Designing a helical minibinder against CheW

The site on CheW, a chemotaxis protein from Gammaproteobacteria, posed a mixed chemical problem. Aliphatic side chains lay among charged residues and exposed strand backbone, so a binder had to cover a greasy surface while compensating any polar groups it removed from water. All structures and outcomes described here were computed, with each effect judged from a predicted interface and none measured.

Target sequence: MSTAEQQGAKNGLQQTLANGNQPSAQDFADQQQYLTFLMQDEEYGIDILNVQEIRGWGNVSPIPNAPNYVSGVINLRGAIVPVIDLRMLFHLSDSNYDENTVVIVLKVSTEKVNRIMGIVVDAVSDVFSLLPADKQPPPSVNRNFSHDFIEGLTEVKGKMVILLDSERLLHLENNL

Starting binder, 63 residues: HSEIERLFAEIARGGHTRKEMEALFEELYRLIEAVPDPREKARLRIRFLQAQIEYLIRLQEAQ

The predicted pose of the binder on its target:
Amino acid sequence: MSTAEQQGAKNGLQQTLANGNQPSAQDFADQQQYLTFLMQDEEYGIDILNVQEIRGWGNVSPIPNAPNYVSGVINLRGAIVPVIDLRMLFHLSDSNYDENTVVIVLKVSTEKVNRIMGIVVDAVSDVFSLLPADKQPPPSVNRNFSHDFIEGLTEVKGKMVILLDSERLLHLENNL
Amino acid sequence: HSEIERLFAEIARGGHTRKEMEALFEELYRLIEAVPDPREKARLRIRFLQAQIEYLIRLQEAQ
């Protein structure tokens, strides 16, 4: 069994199951879990509790006169769900569609709020667990268009992961 | 990819300890990463992540 193959499987699964950082019963209960995905070689994360579904790119119907980052709508089991291209919203240079391109359907459902929206990204990657104390605040200098949606930063296996605020993203539904 | 389908079915059936589930996901990950067709690998990765997310949410709810 190759070292790289074994290390990748073991590290990802153990972090996913809350064994990443000296777990205890209290640490396990406090951990947040994120789905990571890629856009233009940057890694992003969203809380798995807001992930309704992941699907391959396709079957998106355009909306006339919508902003350029609005890909359109999909039919999700009879419901019409708006879809935005997060790469275009963040002004990233690559908006290609290939076999790795996915739509992540996000949802928040509370007593006061019920929102659902798809986001288009380059690829899905992994799931990891994070203690809230290991989340760093976003940088104070706004360098790109994603800043208003960043809830924090963290490092996973030496690579920065940009954690997005799913509720802030879902507020974009109001503009659709 | 009969072995991949067997592992997905075993995960879905349930009745495993946490340690057994971790081993099933580890083996499934390894097999999916070895799939040569990039289209099929991408589709299987989506399916793997959905199963993993469902499992993790159930663990949180059992807390």

The starting binder met CheW through its third helix. Binder Ile46 lay against target Ile54, Arg55 and Val102, and binder Leu49 against target Val124 and Asp126. Binder Ile53 touched target Leu35, Ile48 and Val127, with binder Leu56 and Ile57 also leaning on that isoleucine. Hydrogen bonds ran from binder Gln50 to the backbone of target Ile54 and from binder Gln60 to target Gln33, while binder Arg39 and Ala42 rested on target Glu99. Each round mutated the incumbent, the best design up to that point.

1. When glutamate 22 to tryptophan and glutamate 26 to tryptophan were modeled together, the complex was destabilized, and the starting design remained the incumbent. These second-helix positions had made almost no contact. In a shifted pose, Trp22 reached target Leu13, Leu17, Gln22, Pro23 and Phe28, and Trp26 reached target Leu17 and Ala18. That packing lay outside the main site and apparently offered little.

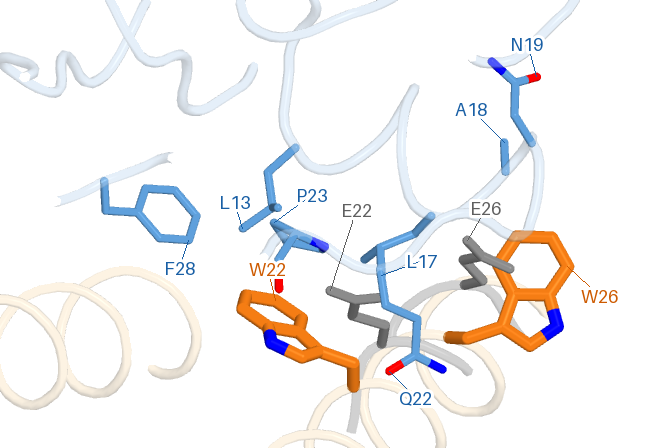
Glutamates 22 and 26 to tryptophan near target Leu13, Leu17 and Phe28, with old side chains gray, new ones orange and target residues blue. These views use one predicted model apiece and draw its polar contacts as dashes; the discussion ignores those that don't recur across predictions.

2. With glutamate 26 to arginine and isoleucine 53 to aspartate in place, the binder was predicted to fall far short of the incumbent. It could not be placed reliably on CheW. Glu26 had only grazed target Leu13, whereas Ile53 had sat among three aliphatic target residues, so the likelier culprit was a carboxylate in those nonpolar surroundings.

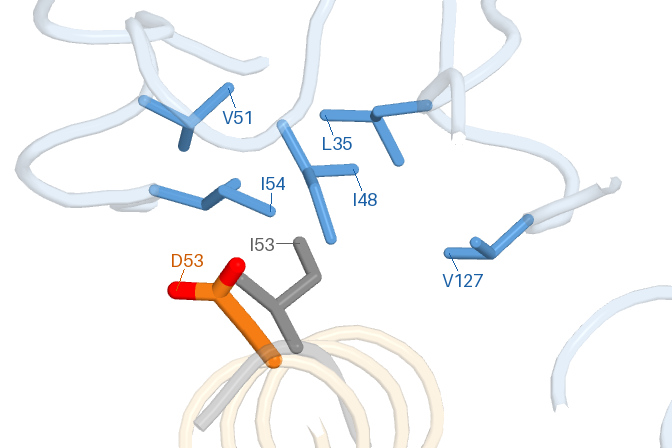
Isoleucine 53 to aspartate, laid onto the earlier pose beside target Leu35, Ile48 and Val127.

3. Once the binder acquired tyrosine 29 to isoleucine and leucine 56 to glutamine, the complex was expected to be less stable. Position 29 made no lasting contact in either form. Gln56 gave up the leucine's packing on target Ile48, and as the pose shifted, binder Ile53 left target Val127. Thinner hydrophobic cover plausibly explained the loss.

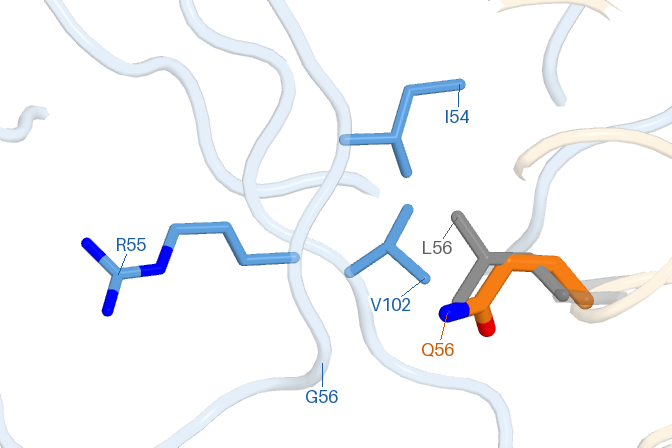
Leucine 56 to glutamine, overlaid in the new pose with target Ile54, Arg55 and Val102.

4. Glutamine 50 to tyrosine and isoleucine 57 to leucine were evaluated together, and predicted binding was weaker than the incumbent's. The binder docked differently, with Tyr50 on target Val127 and residue 57 moved from target Ile48 to Val124. Losing the glutamine's hydrogen bond to the target Ile54 backbone may have been the cost, although the two mutations were not separated.

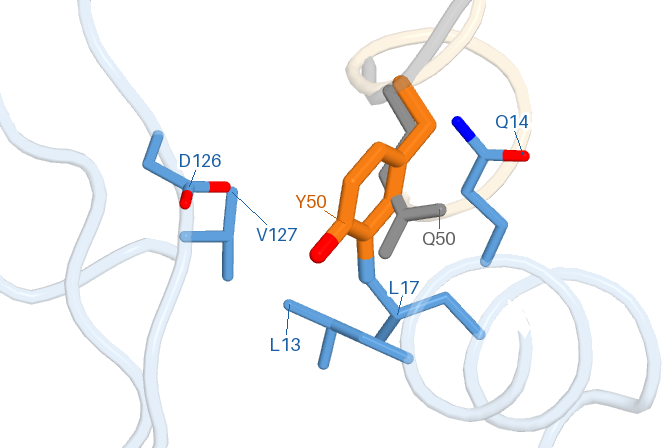
Glutamine 50 to tyrosine, overlaid in the new pose with target Leu13, Asp126 and Val127.

5. The proline 38 to glycine mutant was expected to bind CheW more avidly, and it became the incumbent. This loop position only brushed target Glu99 before and after, so direct contacts did not explain the gain. The pose shifted, and a more flexible loop perhaps let the adjoining third helix settle better.

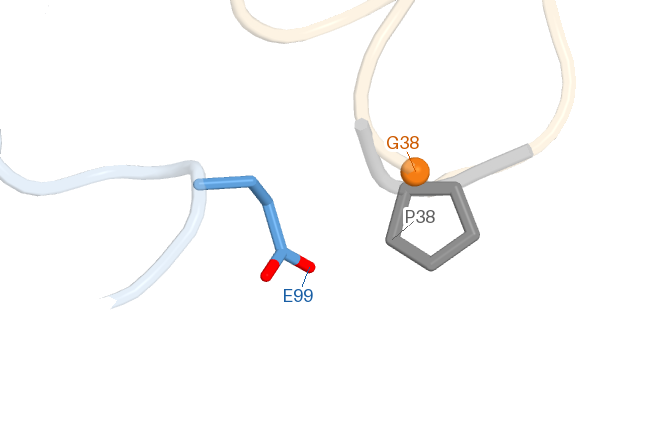
Proline 38 to glycine beside target Glu99.

6. Given glutamate 27 to threonine, the binder was predicted to bind about as before, and the mutation was not kept. Neither side chain at this second-helix position held a contact with CheW, which fitted the indifference to losing a charge.

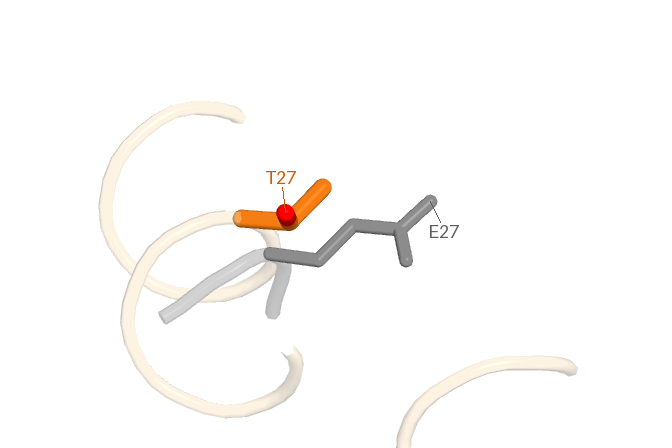
Glutamate 27 to threonine, with no target residue near enough to draw.

7. When glutamine 50 to arginine and glutamine 52 to lysine were modeled, the complex was stabilized, and both were carried forward. Arg50 kept the hydrogen bond to the target Ile54 backbone and turned simple packing on target Glu53 into a salt bridge. Position 52, previously marginal, now formed a salt bridge with target Asp126, packed against target Val127 and hydrogen-bonded to its backbone. The shifted pose also brought binder Tyr29, Leu49 and Leu56 onto target Asp126, Ser125 and Val127, respectively, while binder Ile57 left target Leu49 and binder Gln60 lost its hydrogen bond. Pairing two long cations with two target carboxylates probably outweighed those losses.

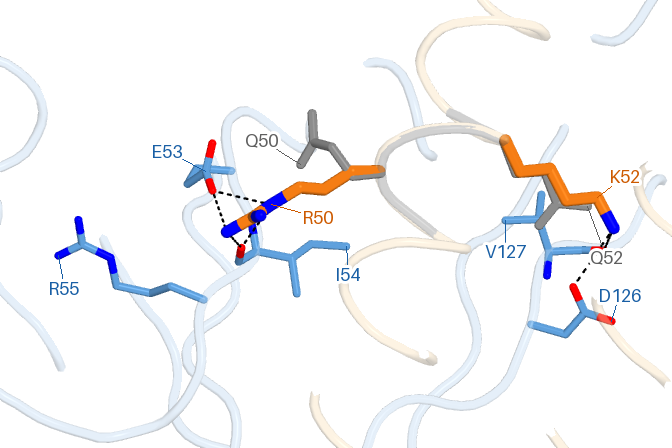
Glutamine 50 to arginine and glutamine 52 to lysine, overlaid in the new pose with target Glu53, Ile54, Asp126 and Val127.

8. With glutamate 22 to phenylalanine and phenylalanine 48 to methionine in place, the modeled binder underperformed the incumbent. Phe22 gained a contact with target Gln22, while position 48 lost its faint touch on target Asp126. The pose shifted, pulling binder Leu49 off target Leu35 and Ser125 and breaking the bond from binder Lys52 to the target backbone. A peripheral contact seemed a poor trade for central ones.

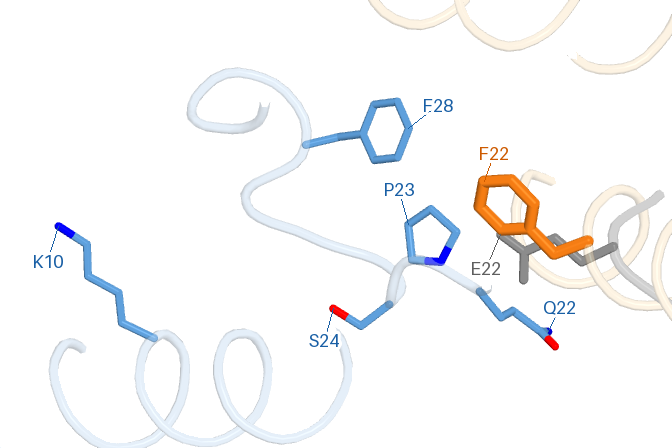
Glutamate 22 to phenylalanine near target Gln22, Pro23 and Phe28.

9. Once the binder acquired isoleucine 57 to valine and glutamine 60 to proline, the computed complex was far less stable. In a different pose, residue 57 left target Ile48 and merely skimmed target Val124 and Ser125. Residue 60, formerly just within reach of target Gln33 and Leu49, lay on target Glu99. Proline lacks the amide hydrogen that a helix uses, so it may have distorted the helix end while the shorter valine weakened the packing.

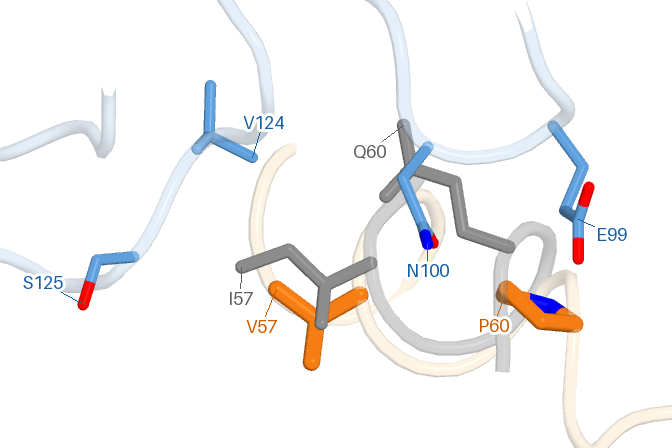
Glutamine 60 to proline and isoleucine 57 to valine, overlaid in the new pose with target Glu99, Asn100, Val124 and Ser125.

10. Alanine 42 to asparagine and isoleucine 57 to leucine were evaluated, and this binder, predicted to bind more strongly, became the incumbent. Where alanine had hardly reached the target loop, Asn42 packed on its Glu99 and Asn100 and hydrogen-bonded to the Glu99 backbone. Leu57 kept target Ile48 and added target Leu49. With a shift in pose, binder Leu49 gained target Ile54 and binder Ile53 lost target Leu35. The helix seemed better anchored at both ends, though neither mutation could take sole credit, and Leu57 had belonged to a losing pair in round 4.

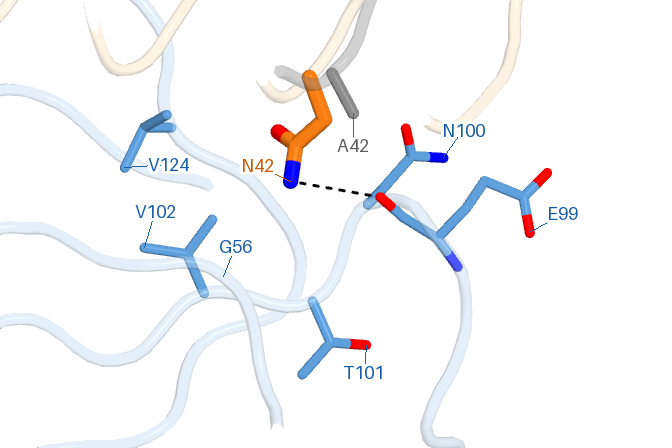
Alanine 42 to asparagine beside target Glu99, Asn100 and Thr101.

11. The mutant combining arginine 45 to methionine with lysine 52 to glutamine was expected to bind far less avidly than the incumbent. Position 45 stayed marginal, but the binder docked differently, its residue 52 leaving target Asp126 and Val127 for target Glu53 and Ile54, with a backbone hydrogen bond to the latter. The missing salt bridge may have helped release the earlier pose.

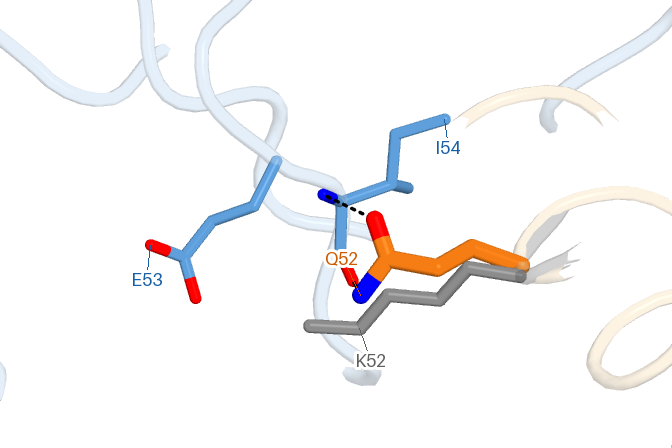
Lysine 52 to glutamine, overlaid in the new pose with target Glu53 and Ile54.

12. Given leucine 49 to asparagine and glutamine 60 to arginine, the binder was predicted to bind much worse. Its Leu49 had spanned target Leu35, Ile54, Val124, Ser125 and Asp126. In a different pose, Asn49 held only target Ser125, bonding to its backbone, while Arg60 bonded to the backbone of target Ile48 and Val51. The new hydrogen bonds apparently could not replace central nonpolar packing.

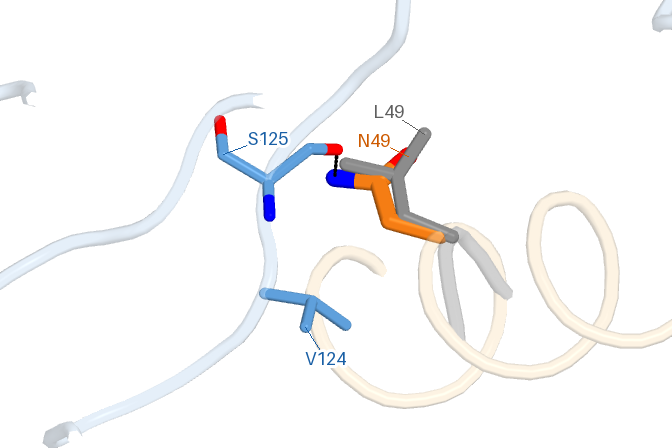
Leucine 49 to asparagine, overlaid in the new pose with target Val124 and Ser125.

13. With lysine 52 to asparagine and glutamine 60 to alanine in place, the binder roughly matched the incumbent in prediction, and neither mutation was kept. The pose was different: Asn52 traded the lysine's contacts for packing and a backbone hydrogen bond at target Ile54, and Ala60 lay on target Glu99 and Asn100. Another arrangement could evidently make up for the lysine, though the contacts did not show why this one did.

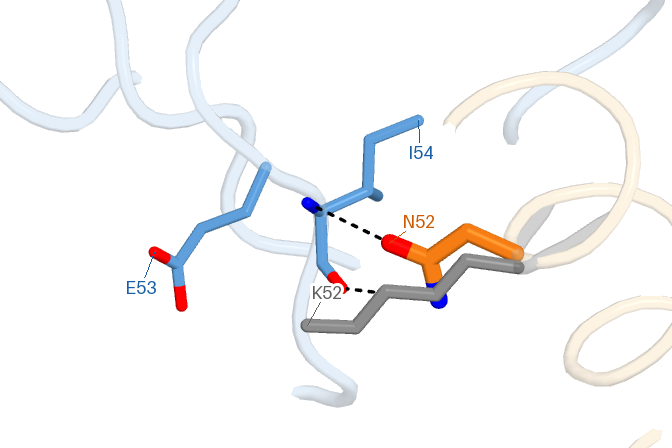
Lysine 52 to asparagine, overlaid in the new pose with target Glu53 and Ile54.

14. Once the binder acquired lysine 52 to histidine and isoleucine 53 to leucine, the complex was expected to be far less stable. No dependable pose emerged. A shorter, mostly neutral histidine would probably pair poorly with target Asp126, and leucine might fit target Ile48 and Val127 less well, but their shares could not be assigned.

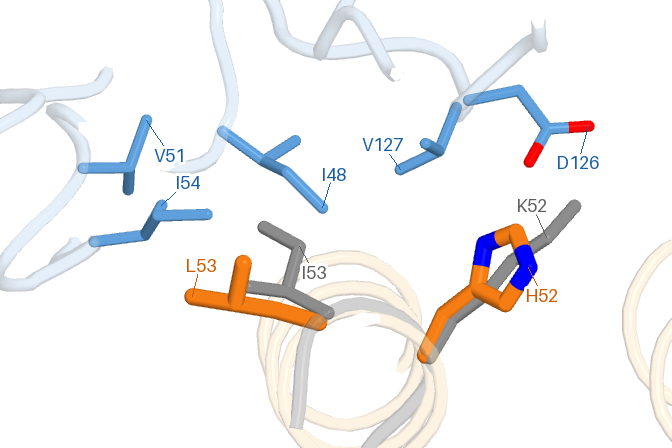
Isoleucine 53 to leucine and lysine 52 to histidine, laid onto the earlier pose beside target Ile48, Asp126 and Val127.

15. Lysine 52 to methionine was evaluated alone, and computed binding was far weaker than the incumbent's. The residue left target Asp126 and Val127 and rested on target Glu53 in a different pose. Methionine approximates lysine's long, flexible chain without its ammonium group, making this the cleanest evidence that the charged tip helped hold the incumbent's pose.

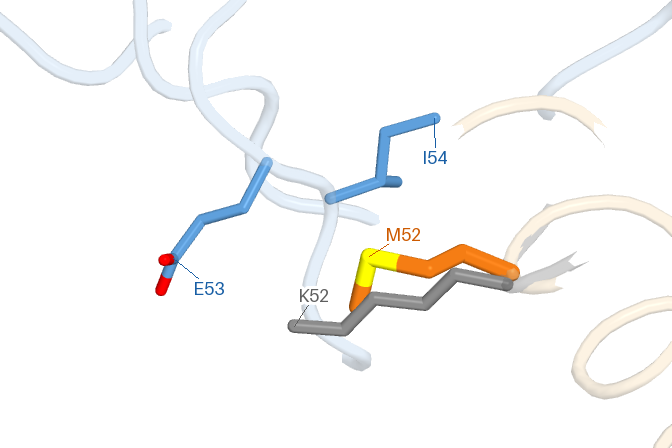
Lysine 52 to methionine, overlaid in the new pose with target Glu53 and Ile54.

16. The mutant carrying glycine 38 to aspartate and isoleucine 53 to leucine was expected to bind much less avidly. Asp38 only grazed target Asn100, Leu53 retained target Ile48 and Val127, and binder Arg39 even gained a salt bridge to target Glu99. The contacts therefore left the drop unexplained. Reduced loop freedom or altered branching at position 53 might have contributed.

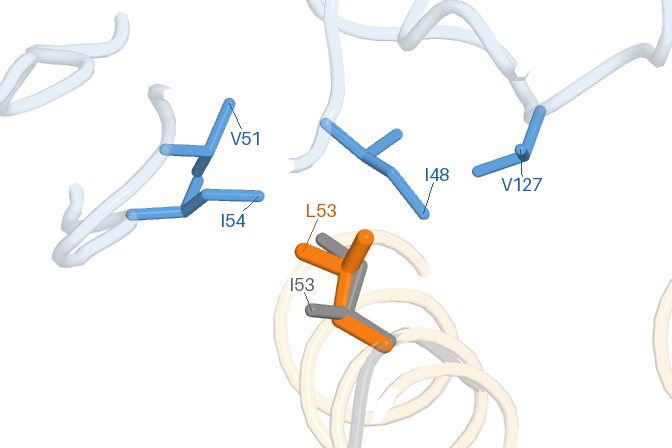
Isoleucine 53 to leucine, overlaid in the new pose with target Ile48, Val51, Ile54 and Val127.

17. Given arginine 50 to tyrosine and lysine 52 to aspartate, the binder was predicted to bind far worse, and its placement was uncertain. The partners of target Glu53 and Asp126 were both gone, and in the incumbent's pose the new aspartate would presumably have faced a like charge.

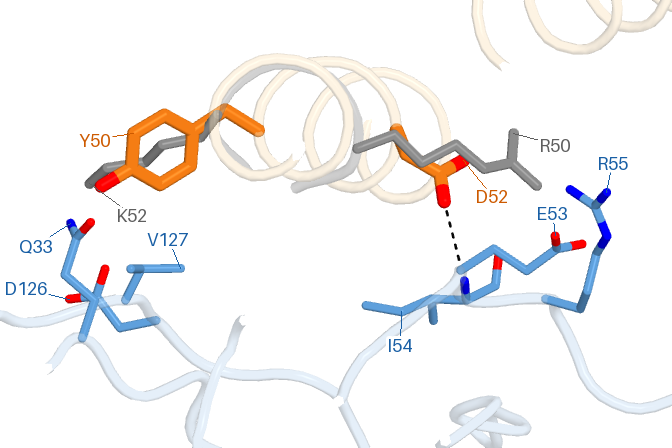
Arginine 50 to tyrosine and lysine 52 to aspartate with target Glu53, Ile54, Asp126 and Val127.

18. When leucine 49 to phenylalanine and leucine 57 to isoleucine were modeled, the complex was strongly destabilized. Ile57 kept the same partners, while Phe49 exchanged target Ile54 for Val127. In the shifted pose, binder Arg45 bonded to the target Val124 backbone and binder Ile53 regained target Leu35. However, binder Arg50 lost its backbone hydrogen bond, and target Asp126 lost both its salt bridge with binder Lys52 and its packing with binder Tyr29. The bulkier ring may have levered these neighbors out of position.

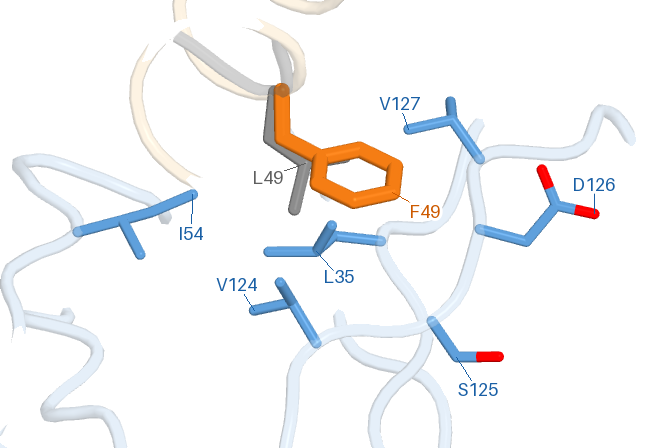
Leucine 49 to phenylalanine among target Leu35, Ile54, Val124, Asp126 and Val127.

The best design overall came from round 10. It carried proline 38 to glycine, alanine 42 to asparagine, glutamine 50 to arginine, glutamine 52 to lysine and isoleucine 57 to leucine. Its interface was predicted with confidence and ranked far above that of the start.

Final sequence: HSEIERLFAEIARGGHTRKEMEALFEELYRLIEAVPDGREKNRLRIRFLRAKIEYLLRLQEAQ

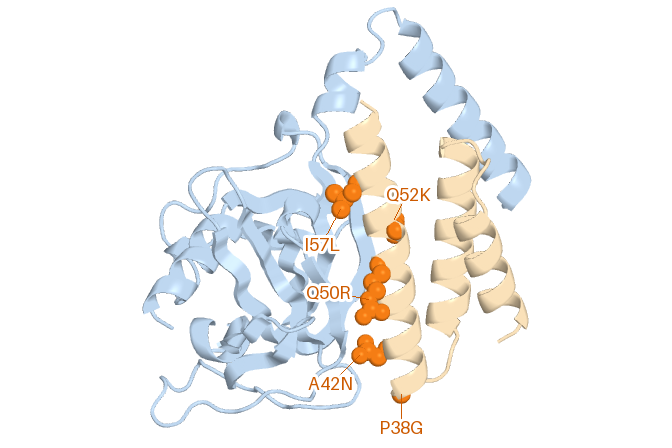
The whole final complex, with CheW pale blue, the binder pale orange and side chains that differ from the start as orange spheres.

For this target, the predictions favored a helix with an aliphatic face, formed by binder Ile46, Leu49, Ile53, Leu56 and Leu57, over target Leu35, Ile48, Leu49, Ile54, Val124 and Val127. Beside that face they favored long cations, binder Arg50 and Lys52, which paired with target Glu53 and Asp126 and also bonded to strand backbone. Glycine suited binder loop position 38, and an asparagine at 42 could reach the target Glu99 backbone. Most of these preferences rested on paired mutations, and Ile46 was never varied.

The predictions disfavored designs with polar residues at binder positions 49, 53 or 56, aromatic rings at 49 or 50, leucine at 53, proline at 60, or aromatics added at 22 and 26. Replacing Lys52 was costly in all but one differently docked variant. Extra contacts were a poor guide on their own, and the favored designs kept the aliphatic face seated while satisfying the charges and backbone around it.